# Mutating a minibinder against a DUF995 domain-containing protein

The target, a DUF995 domain-containing protein from Paracoccaceae (possibly a single domain of it): MRIVTEADFREHVVDRRAVGRNGDWNLSRSNGRLQGIYGGRQFKGMWRWSNVNWCRKGTLGGAMVDDCWRLEIDGGKLRVAPAKGGNTYTYRLN

The starting binder, 69 residues long: HETFDEIALRFIRELKAAGRRRLKEQGFKGIPSQETVNEMVFLLPEEEVDRLYGPIAPSYLAQAAREAQ

Co-folded model of the target and the binder:
Amino acid sequence: MRIVTEADFREHVVDRRAVGRNGDWNLSRSNGRLQGIYGGRQFKGMWRWSNVNWCRKGTLGGAMVDDCWRLEIDGGKLRVAPAKGGNTYTYRLN
Amino acid sequence: HETFDEIALRFIRELKAAGRRRLKEQGFKGIPSQETVNEMVFLLPEEEVDRLYGPIAPSYLAQAAREAQ
């Protein structure tokens, strides 16, 4: 199922730790905080829903990050892909 | 009204200010480079980051509510 509304995102993903490979994880909190590890680097910032996409803004290992992602959920799996195209990443929701 | 971008940049500024404060507490002298501040921000305890986010959260929630209308 493609997640295309903030309501569905909040119902299925918010406040659930998404666990990926090699110790990567992320957590979108209901108060807008986004935290996690991407590629071994800590992310500190915020998320918002924009149109049909999940968007994040913050620091990743000191670099500014500001991008949007398409989300799909299938059972306990969350797939994320850059809205502008690129590699898909898969997480297991806990 | 603050936009999401303005709110997020305000949080990032608070993170960097906290990084500079910890450098000073640890005896760093002079003006730290951007890379040095970023390294300290990376090391901030999650509890401190949550405290820094506390005053930010109301702004986010207000902005999110406006966009839902």

The site lies mostly on the target's strands. Target M46 offers a hydrophobic surface, while R29, R33, K44 and K57 supply positive charge. The binder's helix 1 lies along target residues 44–48 and 57–59, helix 2 meets Q42 and G62, and helix 3 covers R29 to Q35 and reaches M46.

All structures and binding effects described here are computed predictions, and none is measured. Each mutant is compared with the parent sequence, meaning the best design so far.

## 1. Position 61

The mutation L to Q at position 61 has a neutral predicted effect. This helix 3 leucine only grazes target S30 and N31, and glutamine grazes N31 alone. So marginal a contact probably makes polarity unimportant. The parent sequence stays.

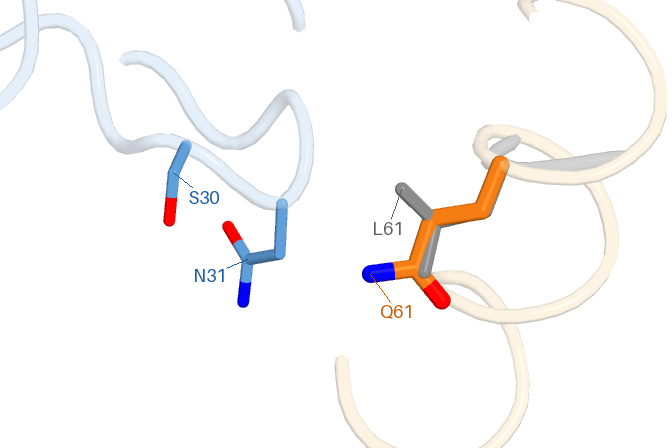
L to Q at position 61 beside target S30 and N31, with the old side chain gray, the new one orange and target residues blue. These views use one predicted model apiece and draw its polar contacts as dashes; the description keeps to bonds found in a majority of the models.

## 2. Position 56

Changing I to L at position 56 makes no appreciable predicted difference. In helix 3, isoleucine rests against target M46, whereas leucine finds no lasting contact. Binder F42 and Y53 also lose hydrogen bonds, to target K44 and the R33 backbone respectively. These contacts appear dispensable, but leucine is not adopted.

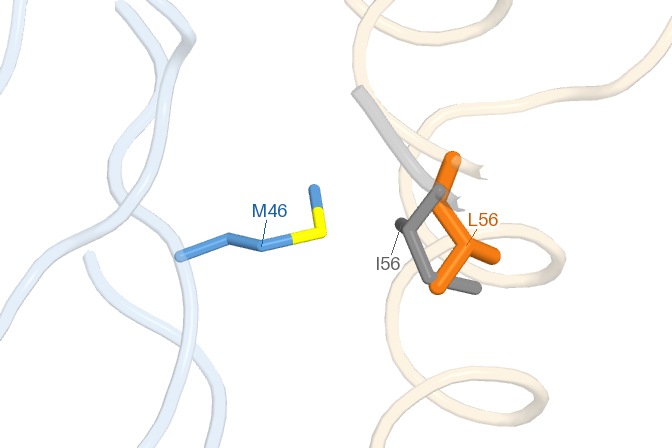
I to L at position 56, with target M46.

## 3. Position 46

For E to L at position 46, the predicted effect is strongly negative. The helix 3 glutamate forms a salt bridge with target R33 and a hydrogen bond with Q35. Leucine can make neither, which plausibly explains why the mutant cannot be placed reliably on the target. Glutamate stays.

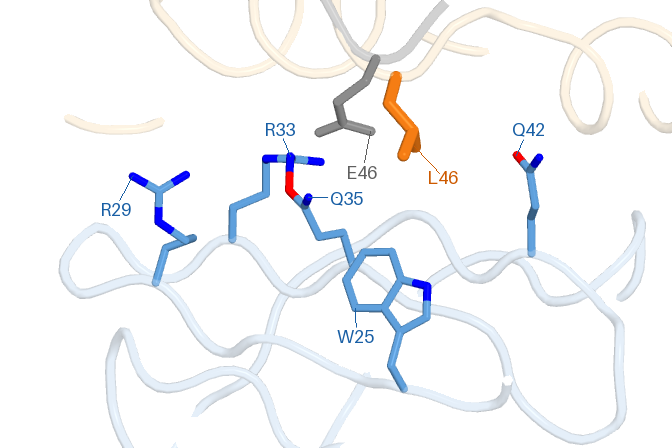
E to L at position 46, with target W25, R29, R33, Q35 and Q42.

## 4. Position 50

With D to E at position 50, the predicted effect is positive. Both acids bridge from helix 3 to target R29 and R33. Elsewhere, binder V41 gains packing against target K44, while the F42 backbone loses its hydrogen bond to that lysine. Glutamate's extra methylene may let it meet the arginines more comfortably, though the unchanged partners leave this uncertain. The mutant becomes the parent sequence.

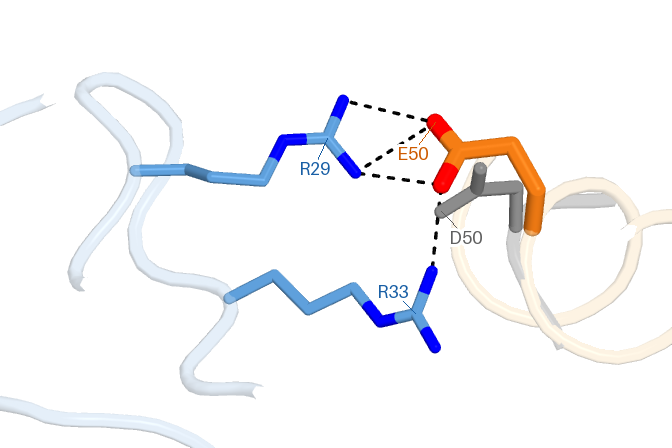
D to E at position 50, with target R29 and R33.

## 5. Position 57

Mutating A to P at position 57 has a strongly negative predicted effect. Alanine only brushes target N31, yet the proline mutant has no dependable binding arrangement. Proline lacks an amide hydrogen and restricts the backbone, so it may distort helix 3 between binder Y53 and Y60. Alanine is retained.

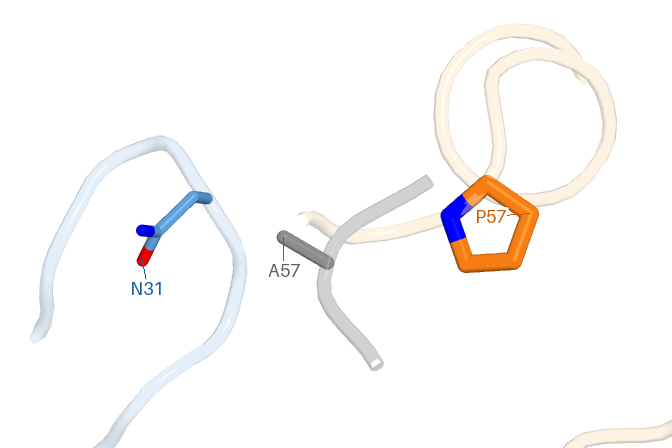
A to P at position 57 near target N31, with the mutant laid onto the parent's pose.

## 6. Position 60

The predicted effect of Y to S at position 60 is strongly negative. From helix 3, tyrosine lies against target N31, G32 and M46 and hydrogen-bonds to R10 and the W47 backbone. Serine holds no contact. Binder P58 now meets target M46, but binder F11, E46 and V49 each lose an interaction. Removing the ring seems to unsettle the wider interface, and the mutation is dropped.

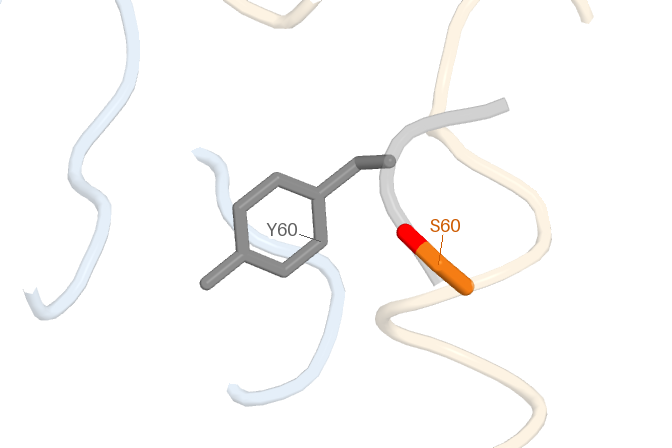
Y to S at position 60, with the old binder laid onto the new pose and no target residue near enough to draw.

## 7. Position 42

Substituting F to Y at position 42 is neutral in the prediction. Either ring extends from helix 2 to lie against target Q42. The mutant regains the backbone hydrogen bond to target K44, while binder V41 stops packing there. The added hydroxyl finds no evident partner, and the parent sequence stands.

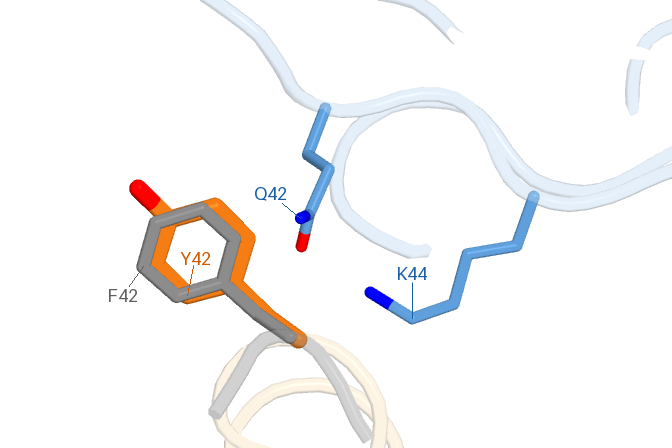
F to Y at position 42, with target Q42 and K44.

## 8. Position 4

For F to W at position 4, the predicted effect is negative. The helix 1 phenylalanine sits against target M46, W47, R48 and K57. Tryptophan keeps these, adds R56 and hydrogen-bonds to the W47 backbone. However, binder I56 leaves target M46, and V41 trades packing on target K44 for a backbone hydrogen bond. The bulkier ring may nudge the binder out of its fit, so phenylalanine remains.

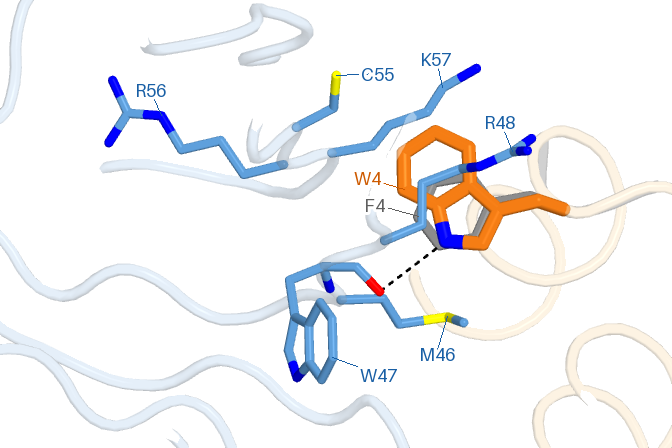
F to W at position 4, with target M46, W47, R48, C55, R56 and K57.

## 9. Position 11

Changing F to I at position 11 produces a strongly negative predicted effect. The helix 1 ring covers target G45 and M46, and without it no reliable complex emerges. Glycine leaves the strand's backbone exposed, which probably suits a flat ring better than a shorter, branched side chain. The mutation is discarded.

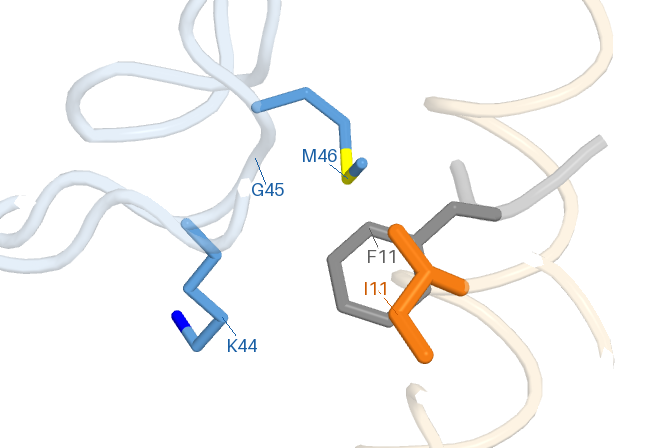
F to I at position 11, with target K44, G45 and M46.

## 10. Position 16

The mutation K to Y at position 16 has a positive predicted effect. Lysine makes no persistent target contact, whereas tyrosine packs against target T59 and hydrogen-bonds to it. The gain likely comes from extending helix 1's footprint with a ring, perhaps helped by removing positive charge near a basic site. Y16 joins E50 in the parent sequence.

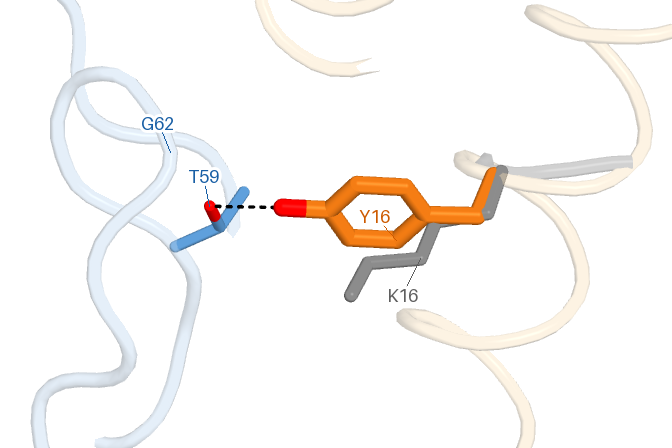
K to Y at position 16, with target T59 and G62.

## 11. Position 42

With F to D at position 42, the predicted effect is positive. Phenylalanine only packs against target Q42. Aspartate keeps that contact, adds G61 and hydrogen-bonds to the Q42 backbone, while its own backbone bonds to target K44. Tyrosine also made that last bond without benefit, so the small acidic side chain is the likelier cause.

Binder I12 also gains target T59, and Y16 adds packing on M64 while moving its hydrogen bond from T59 to the G62 backbone. Binder Y60 loses its bond to target W47. D42 is carried forward.

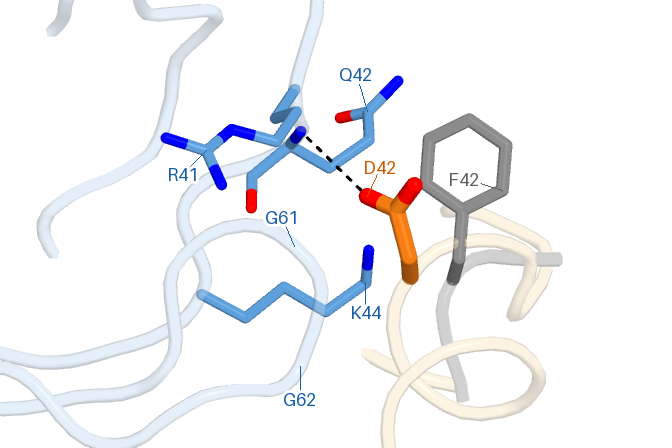
F to D at position 42, with target R41, Q42, K44, G61 and G62.

## 12. Position 9

Little changes in the prediction for L to E at position 9. Both helix 1 residues lie against target K57, and glutamate adds a salt bridge. Binder D5 already pairs with that lysine, so a second acid may offer little. The parent sequence keeps leucine.

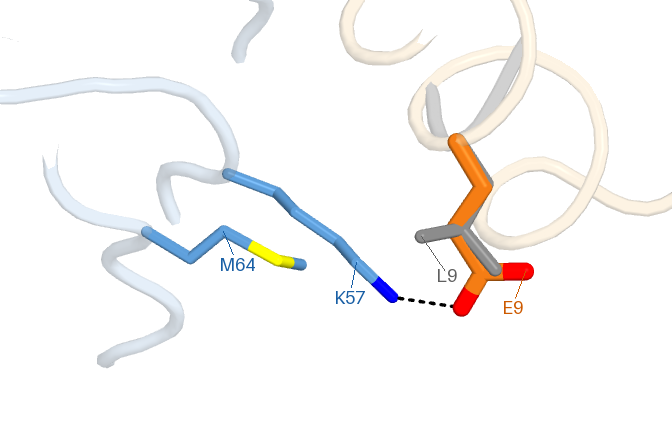
L to E at position 9, with target K57 and M64.

## 13. Position 41

The predicted effect of V to I at position 41 is negligible. Both helix 2 residues touch target G62 and make a backbone hydrogen bond to K44, so the extra carbon finds no new partner. Binder F11 gains target R33 as V49 loses it, and Y16 leaves target M64. Valine stays.

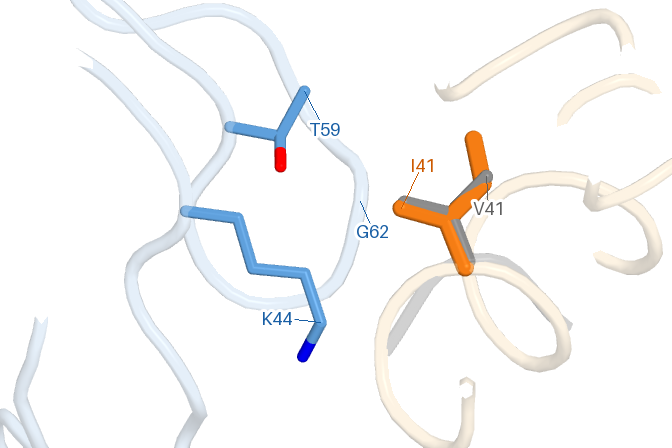
V to I at position 41, with target K44, T59 and G62.

## 14. Position 49

Mutating V to F at position 49 gives a neutral predicted effect. Valine in helix 3 contacts target R33 and K44, and phenylalanine adds L34 and Q35. Binder A8, D42 and L44 also gain interactions, but E50 loses both salt bridges and F4 leaves target W47. Gains and losses may cancel, and the parent sequence is unchanged.

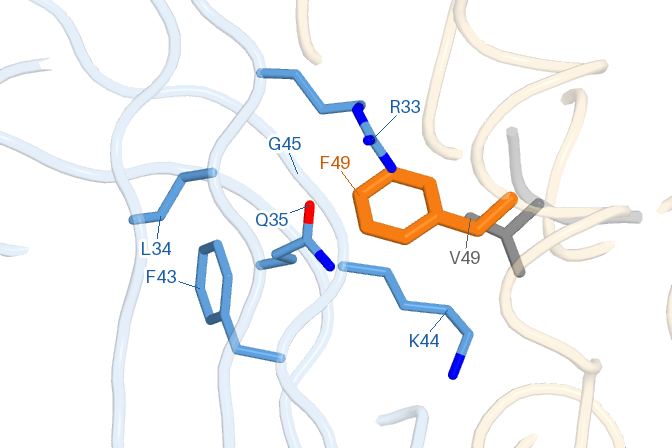
V to F at position 49, with target R33, L34, Q35, F43, K44 and G45.

## 15. Position 64

For A to G at position 64, the predicted effect is neutral. The helix 3 alanine scarcely reaches target R10, and glycine has no stable contact. Binder Y60 swaps its hydrogen bond from target R10 to the W47 backbone, suggesting that either partner serves. Alanine is kept.

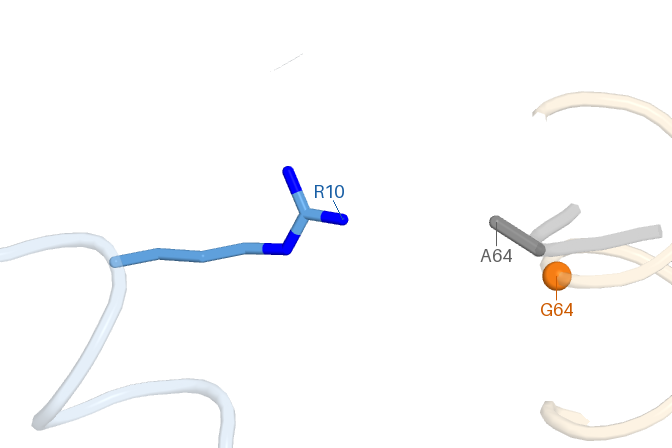
A to G at position 64, with target R10.

## 16. Position 5

Changing D to N at position 5 leaves the prediction about level. The helix 1 aspartate pairs with target K57 but sits near the like-charged D66. Asparagine hydrogen-bonds to K57 instead, perhaps giving up attraction and repulsion in similar measure. Binder I12 gains contact with K57, and Y60 bonds to the target W47 backbone. The parent sequence stands.

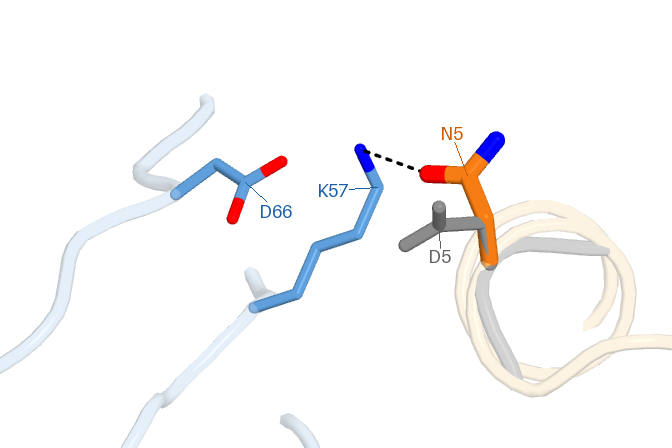
D to N at position 5, with target K57 and D66.

## What the predictions favor

The best design is mutant 11, combining D to E at position 50, K to Y at position 16 and F to D at position 42. Its interface is modelled with confidence, and it is predicted to be far better than the start.

Its sequence: HETFDEIALRFIRELYAAGRRRLKEQGFKGIPSQETVNEMVDLLPEEEVERLYGPIAPSYLAQAAREAQ

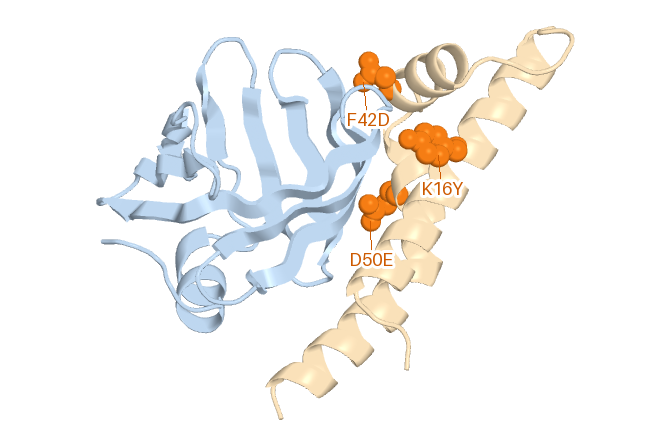
The final complex, with the target pale blue, the binder pale orange and the side chains that differ from the start as orange spheres.

The predictions favor aromatic rings around target G45 and M46, supplied by binder F4, F11 and Y60, with Y53 alongside. Binder Y16 extends this coverage to target T59 and M64. The polar surface favors acids: binder E46 and E50 facing the target's arginines, and D42 at the Q42 backbone.

The changes to avoid are a hydrophobic replacement for binder E46, loss of the rings at positions 11 or 60, tryptophan at 4 and proline at 57. Positions 5, 9, 41, 49, 56, 61 and 64 tolerate the substitutions tried, and extra contacts alone do not ensure stronger predicted binding.